A leucine at the end of a helix, just ahead of a loop carrying an arginine and a lysine, is the landmark of this site. The target is a Lar family restriction alleviation protein from Bacillota, possibly a single domain of it, and the binder is an antibody Fv.

Target sequence: MIYCPFCDGQGVINKATIKGTEVILYICDERDTVWKDTDITEDNCDNFESVMNTLGRKALWSELTDVERL

Starting design: VH: QVQLVQSGAEVKKPGASVKVSCKGSGYTLTDYFIHWVRQAPGQRLEWIGEIHPYNGKTKYNQKFKGRVTLTVDISASTAYMELSSLRSEDTAVYYCARVEHEGFQLFAIWGQGTLVTVSS VL: DVVMTQSPLSLPVTPGEPASISCRSSQSLLSNYGVNFLNWYLQKPGQSPQLLIYGASKRASGVPDRFSGSGSGTDFTLKISRVEAEDVGVYYCMQYTPDTRTFGQGTKVEIK

This is the structural model for those sequences.
Amino acid sequence: MIYCPFCDGQGVINKATIKGTEVILYICDERDTVWKDTDITEDNCDNFESVMNTLGRKALWSELTDVERL
Amino acid sequence: QVQLVQSGAEVKKPGASVKVSCKGSGYTLTDYFIHWVRQAPGQRLEWIGEIHPYNGKTKYNQKFKGRVTLTVDISASTAYMELSSLRSEDTAVYYCARVEHEGFQLFAIWGQGTLVTVSS
Amino acid sequence: DVVMTQSPLSLPVTPGEPASISCRSSQSLLSNYGVNFLNWYLQKPGQSPQLLIYGASKRASGVPDRFSGSGSGTDFTLKISRVEAEDVGVYYCMQYTPDTRTFGQGTKVEIK
Repeated sequence: MIYCPFCDGQGVINKATIKGTEVILYICDERDTVWKDTDITEDNCDNFESVMNTLGRKALWSELTDVERL
Repeated sequence: QVQLVQSGAEVKKPGASVKVSCKGSGYTLTDYFIHWVRQAPGQRLEWIGEIHPYNGKTKYNQKFKGRVTLTVDISASTAYMELSSLRSEDTAVYYCARVEHEGFQLFAIWGQGTLVTVSS
Repeated sequence: DVVMTQSPLSLPVTPGEPASISCRSSQSLLSNYGVNFLNWYLQKPGQSPQLLIYGASKRASGVPDRFSGSGSGTDFTLKISRVEAEDVGVYYCMQYTPDTRTFGQGTKVEIK
């Protein structure tokens, strides 16, 4: 398992695809934090709501598919 | 079958307010963001803002912040744009537009436009 | 503020010939996720705008194959391989970074 650096060992990183696209996010299941790949640090993250809303999508996990815990 | 139908043309005096409606049909309003865009005569398109009907959140172009209010009436499947303190330079065609989720298609579906004329 | 600059602003064309429109952004539009936040729209005379291209290069549903988009970062191009009479109108690029949406000035395509 790969753990979120912000969650004191509680958040697990998941690989997910935005439905209807080829866009892949790496997302913490405890916080609204995403990464572009598995190189996960405190310095290279994005906000889930910002990424999703920029693409015209609701910031809900129901907008994601192929969700896989790492 | 998805359509956005806007309210009719408006003539207003400077200092008044206008409220333009955008009725959606063929889809569930809360599933999609609605954007508002205007075009003054002979000018480029200009984004006004967006509303997320699911949670009511809004974003506004800073140029209009303080004068524009975006709202939704979910039961009527209708989005609204209200612009206050009208000036002659607010004369424009006002459009609503919806996103499309195949891909990430911003402004894939447009209303027919509403002419707002501000004259003394 | 992100500034979008199109060229040319006026593009007279002969039907059957190719056309090319340039769009430049003052900031990179390439996201961390490999998406360029750049769309192209056509506004035909007397009509609402219609989406042609999203994500710099992807055609919207129902858009003919003669339209193609390319570019990444700050420099983008819309090409029409063989212009048809129905393609006349004003073409706009639009950027959509997280907090703003900004259109270019428009390029008016008209028949010579």

All structures and binding outcomes here are computational estimates, not measurements. Numbering runs sequentially along each chain rather than following an antibody scheme, and binder residues are marked heavy or light. The starting design is the current lead until a variant outranks it.

Trial 1 is light N32->Q/Y96->S. Light N32, in CDR-L1, rests against target K36 and hydrogen-bonds to target D46, while light Y96, in CDR-L3, grazes target T54. The pair is predicted to be very damaging. No reliable binding mode emerges, and neither edit can be blamed separately.

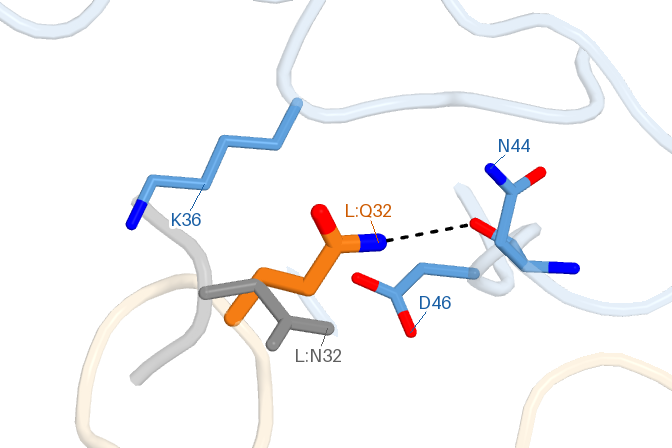
Light N32->Q near target K36, N44 and D46, with the old side chain gray, the new one orange and target residues blue. In every panel, a dashed line is a polar contact in that particular model; the description keeps to bonds found in a majority of the models.

Trial 2, heavy Y54->E, replaces a CDR-H2 ring lying against target K58 and L60. The modelled interface deteriorates sharply, leaving no convincing pose. A glutamate might seem a natural partner for lysine, but this spot probably needs a ring to cover the leucine and the lysine's hydrocarbon stem.

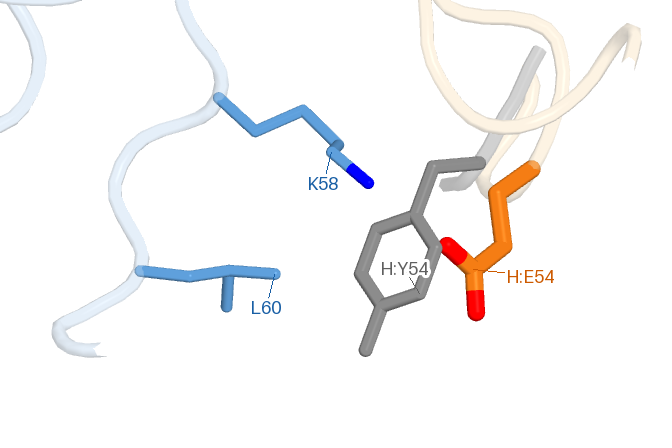
Heavy Y54->E, laid onto the earlier pose, with target K58 and L60.

Trial 3 combines heavy F104->Y/light P98->V. The CDR-H3 phenylalanine sits on target L55, and the CDR-L3 proline brushes target S50 and T54. This is predicted to be advantageous, and both edits enter the current lead. The tyrosine reaches target T21 as well as L55, while the valine keeps the same glancing contacts.

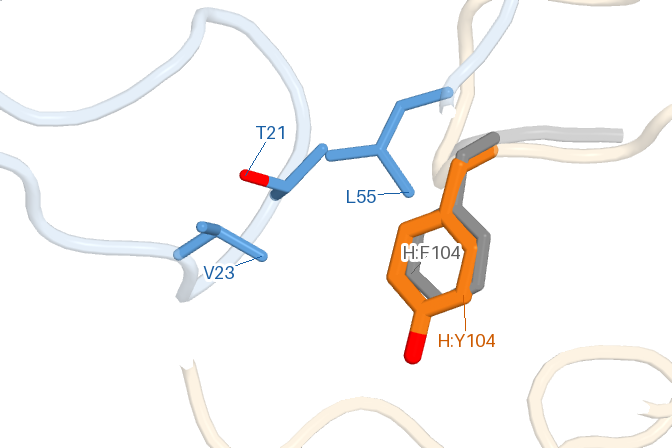
Heavy F104->Y beside target T21, V23 and L55.

Trial 4, heavy Y104->F, removes just the hydroxyl from the ring touching target T21 and L55. The reversal is predicted to impair binding. Contact with the threonine disappears, suggesting that the tyrosine's extra reach is useful in this setting.

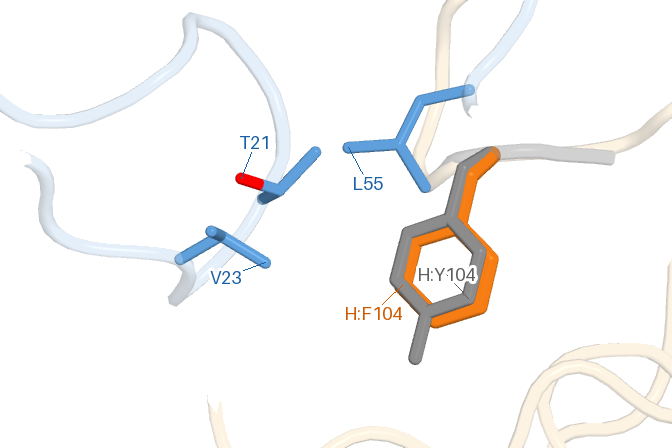
Heavy Y104->F beside target T21, V23 and L55.

In trial 5, heavy E102->Y changes a CDR-H3 residue that only skims target G20. The edit is predicted to be severely damaging, and the complex has no dependable pose. So faint a contact does not explain this; perhaps the ring does not fit, or the glutamate supports the loop's shape.

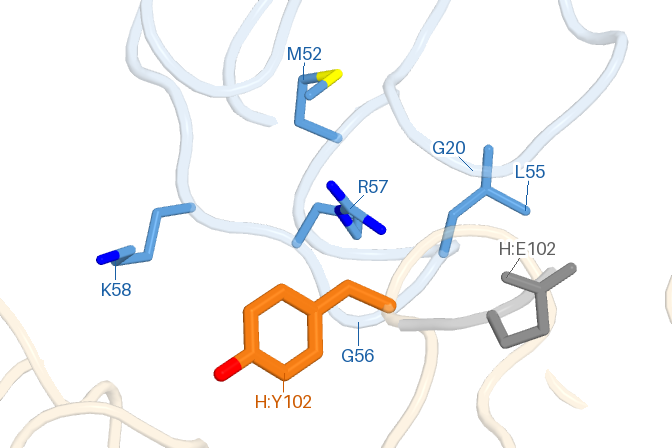
Heavy E102->Y, laid onto the earlier pose, near target G20, M52 and L55 through K58.

Trial 6 is heavy Y104->M/light V98->Y, replacing the ring on target T21 and L55 and the valine at the edge of target S50 and T54. The modelled interface deteriorates greatly. Methionine keeps both partners, but light Y98 finds no lasting contact, and light Y33 trades its packing on target W35 and D46 for V23. Either edit could be behind that shift.

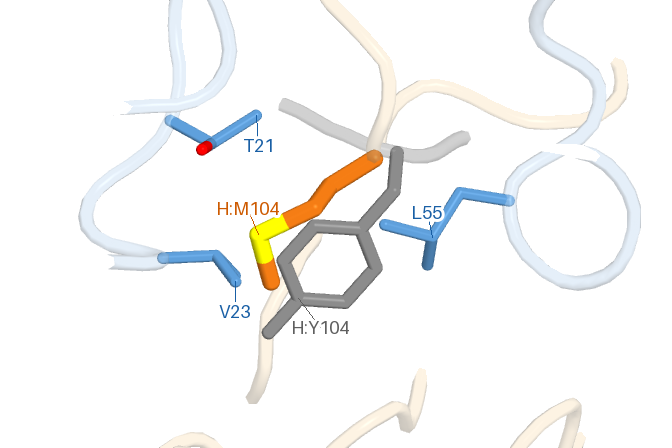
Heavy Y104->M with target T21, V23 and L55.

Trial 7 makes light Y33->A/V98->W. Light Y33, in CDR-L1, nestles among target L25, W35, K36, D46 and V51 and hydrogen-bonds to that aspartate; the valine just reaches target S50 and T54. Predicted binding is badly impaired, with no credible pose. Emptying the tyrosine's niche is a likely cause, though the bulky tryptophan may contribute.

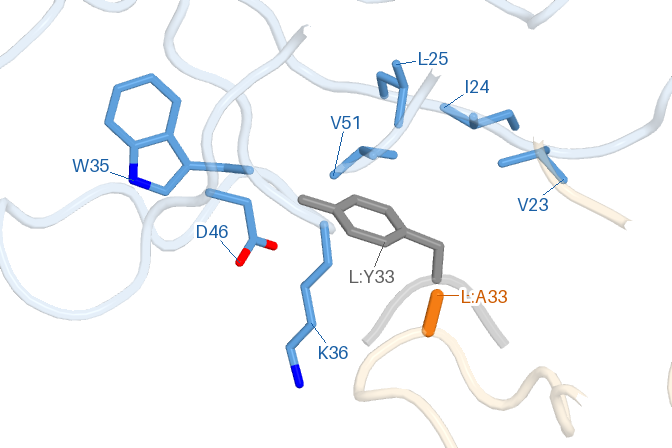
Light Y33->A, laid onto the earlier pose, among target L25, W35, K36, D46 and V51.

Trial 8, heavy D31->E/Y104->W, alters the CDR-H1 salt bridge to target K58 and the ring on target T21 and L55. The pair is predicted to be tolerated, without gain, and is not kept. The longer acid preserves the bridge, tryptophan adds target V23, and heavy Y54 gains a hydrogen bond to the target A59 backbone, while heavy V99 loses its packing on target G56. Extra contacts need not mean a better design.

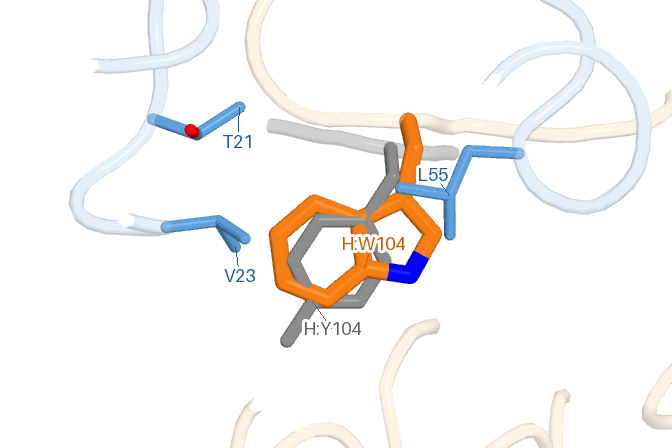
Heavy Y104->W with target T21, V23 and L55.

Trial 9 is heavy H101->L/light T100->S. The CDR-H3 histidine lies along target R57 and hydrogen-bonds to it through the backbone; the CDR-L3 threonine has no regular target partner. The modelled interface is about as good as before, so the current lead stays. Leucine retains both interactions with the arginine, suggesting that the imidazole itself is dispensable.

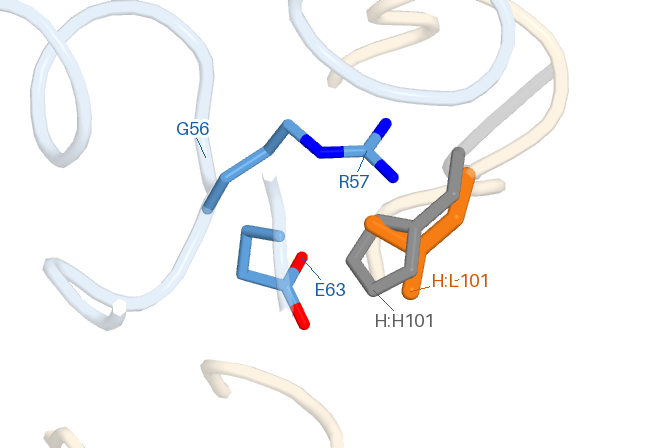
Heavy H101->L near target G56, R57 and E63.

Trial 10 joins heavy Y104->F/light F37->T. The tyrosine touches target T21 and L55, and the CDR-L1 phenylalanine covers target T54 and L55. Together they are predicted to improve binding, and this becomes the current lead. Light T37 hardly reaches the leucine, but heavy F104 now meets target I18, T21, V23 and L55. Light Y96 also settles on target L55, and light D99 and R101 hydrogen-bond to target T54, the latter to its backbone. Only light F37->T separates this variant from trial 4, so it earns the credit, probably because removing a ring lets its neighbours close in.

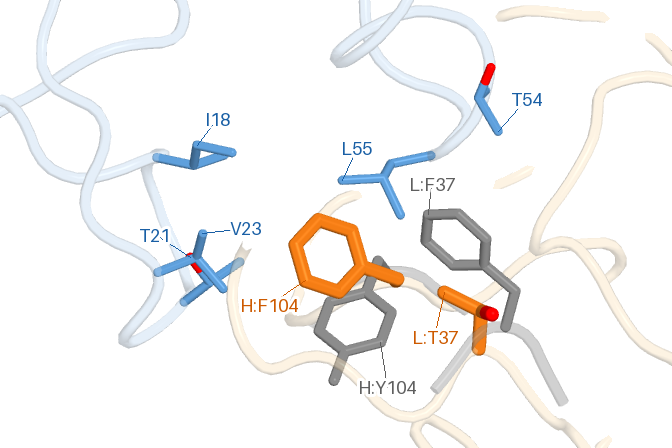
Heavy Y104->F/light F37->T with target I18, T21, V23, T54 and L55.

Trial 11, heavy H101->D, returns to the histidine alongside target R57. It is predicted to be highly damaging. The backbone hydrogen bond survives, but the packing goes and the aspartate sits near target E63. Heavy G103 also loses its backbone bond to target G20, and heavy Y54 and F104 let go of target L60 and I18, respectively. Since leucine is tolerated here, charge repulsion and lost packing are the likely causes.

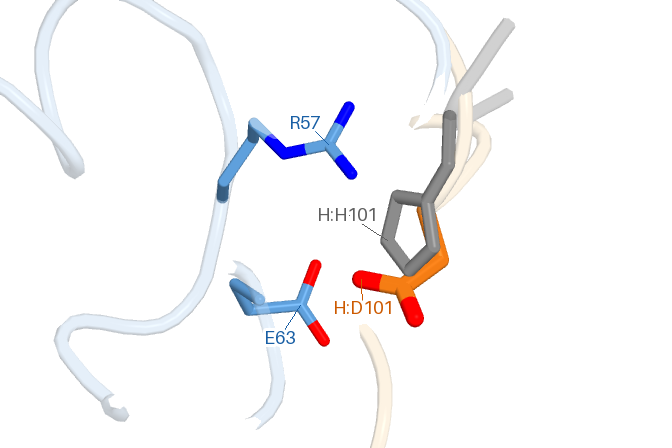
Heavy H101->D near target R57 and E63.

In trial 12, heavy K57->S replaces a CDR-H2 lysine salt-bridged to target E49. Predicted binding is essentially unchanged, and the lysine stays. Serine makes no sustained contact, so the bridge seems to contribute little, as is common for ion pairs open to water.

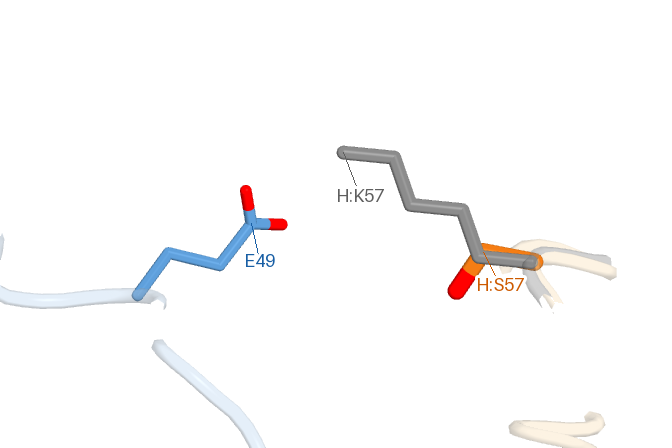
Heavy K57->S with target E49.

Trial 13, heavy K59->F, changes another CDR-H2 lysine, one that grazes target N53. The modelled interface deteriorates. The ring finds no stable partner, while heavy F104 loses target I18 and light D99 loses its bond to target T54, which suggests an indirect effect on how the Fv sits.

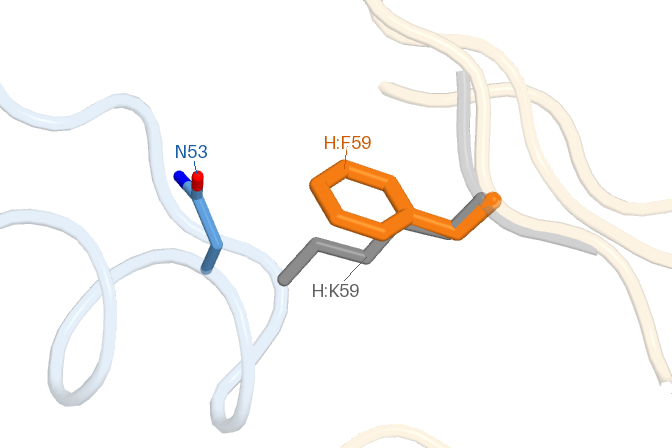
Heavy K59->F with target N53.

Trial 14 is light Y33->W, at the tyrosine surrounded by target L25, W35, K36, D46 and V51. The edit is predicted to impair binding. Tryptophan picks up target V23 but gives up target W35 and the hydrogen bond to D46. The niche appears to suit a phenol, which offers both a ring and a well-placed donor.

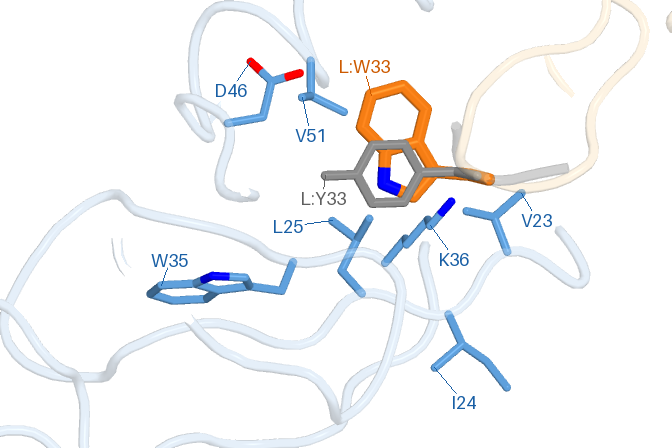
Light Y33->W among target V23, L25, W35, K36, D46 and V51.

Trial 15 makes heavy F33->E/K59->S. The CDR-H1 phenylalanine spans target N53, G56, R57 and K58, and the lysine brushes target N53. This is predicted to be very damaging, and no trustworthy pose remains. An acid probably cannot replace a flat ring against this stretch, despite its basic residues, though the two edits are not separated.

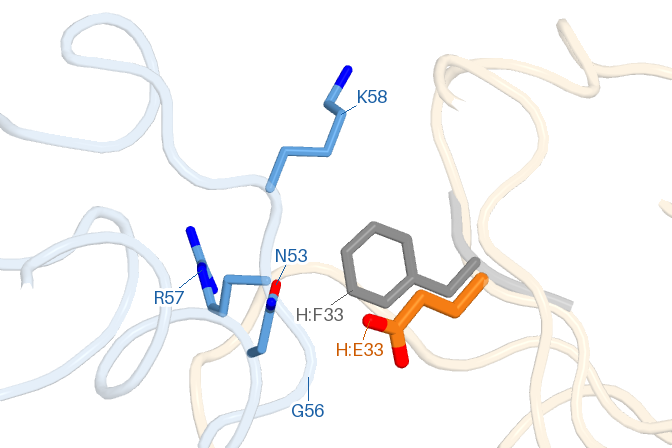
Heavy F33->E with target N53, G56, R57 and K58.

Trial 16, heavy H52->R/light T37->I, changes a CDR-H2 histidine resting on target N53 and the threonine at the fringe of target L55. The modelled interface deteriorates drastically, with no settled binding mode. Both replacements are larger, so crowding at either site is plausible.

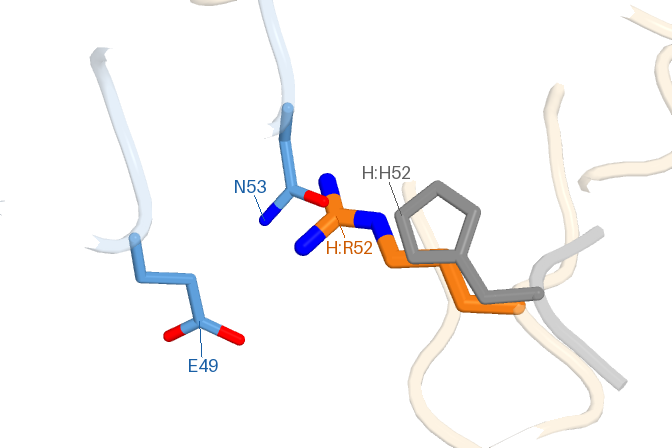
Heavy H52->R near target E49 and N53.

In trial 17, heavy V99->D replaces a CDR-H3 valine in marginal contact with target G56. The edit is predicted to be advantageous and joins the current lead. Aspartate touches the glycine just as faintly, so its contacts do not explain the gain. Attraction to the neighbouring basic loop is possible, but no salt bridge appears.

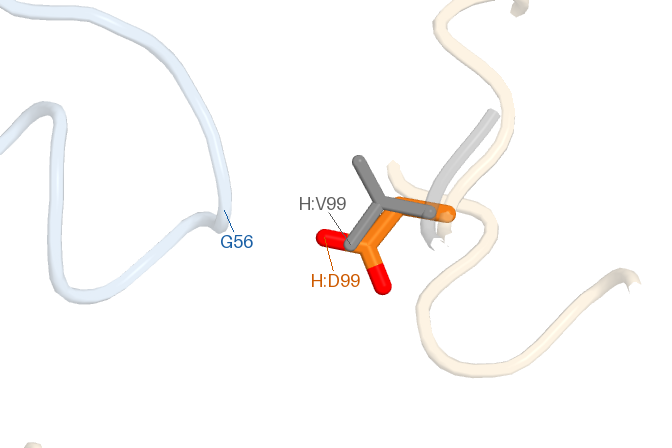
Heavy V99->D with target G56.

Trial 18 is heavy F104->W/L106->F, both in CDR-H3. Heavy F104 by now contacts target I18, T21, V23, L55 and R57, and heavy L106 skims target T54, L55 and G56. The pair is predicted to impair binding. Heavy F106 presses on target L55 and G56, and light K58 gains a salt bridge to target E22, but the tryptophan misses target R57. Light Y96 leaves target L55, and light R101 loses its bond to the target N53 backbone and its packing on T54. The added bulk seems to displace CDR-L3.

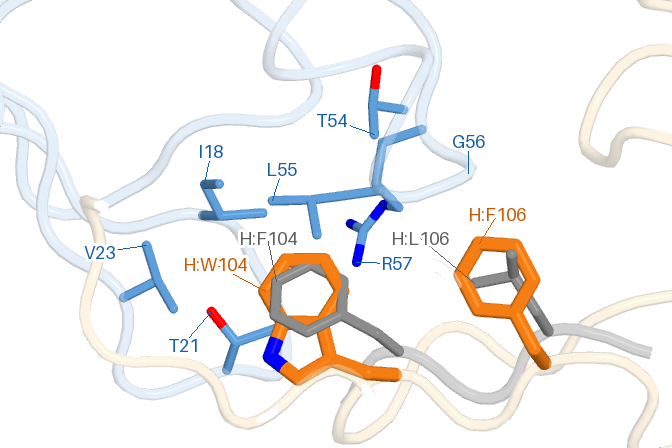
Heavy F104->W/L106->F with target I18, T21, V23 and T54 through R57.

The best design overall comes from trial 17 and is predicted to bind far better than the start. It carries heavy V99->D and light F37->T/P98->V, with heavy position 104 back at phenylalanine, and its interface is modelled with confidence.

Final design: VH: QVQLVQSGAEVKKPGASVKVSCKGSGYTLTDYFIHWVRQAPGQRLEWIGEIHPYNGKTKYNQKFKGRVTLTVDISASTAYMELSSLRSEDTAVYYCARDEHEGFQLFAIWGQGTLVTVSS VL: DVVMTQSPLSLPVTPGEPASISCRSSQSLLSNYGVNTLNWYLQKPGQSPQLLIYGASKRASGVPDRFSGSGSGTDFTLKISRVEAEDVGVYYCMQYTVDTRTFGQGTKVEIK

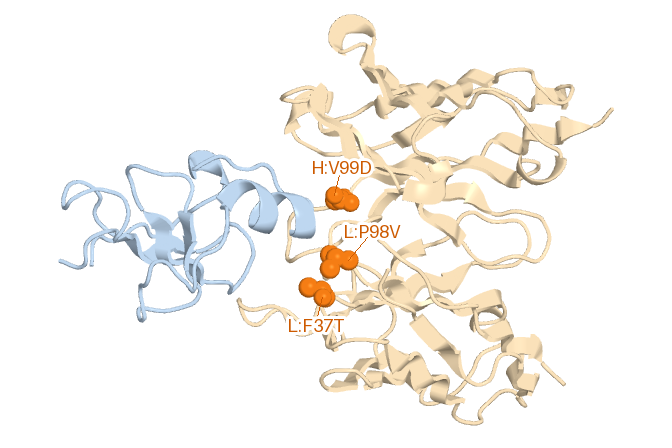
The whole final complex, with the target pale blue, the binder pale orange and side chains that differ from the start as orange spheres.

For this target, the predictions favor an interface carried by aromatic rings of the appropriate size. Heavy F104 covers target L55 and the patch of I18, T21 and V23, with light Y96 sharing the leucine. Light Y33 supplies a ring by target W35 and a hydroxyl for D46, heavy F33 lies across target N53 and G56 through K58, and heavy Y54 covers target K58 and L60. Around these, the models prefer a small residue at light 37, aspartate at heavy 99, the existing glutamate at heavy 102, and an uncharged side chain at heavy 101 that can lie along target R57. Hydrogen bonds from heavy G103 and light R101 engage the target backbone. Either acid seems to serve at heavy 31, and the salt bridge from heavy K57 looks optional.

The predictions argue against swapping interface rings for acids merely because the target loop is basic, placing negative charge beside target E63, and adding bulk around target L55, where leaving room appears to let several loops make contact together.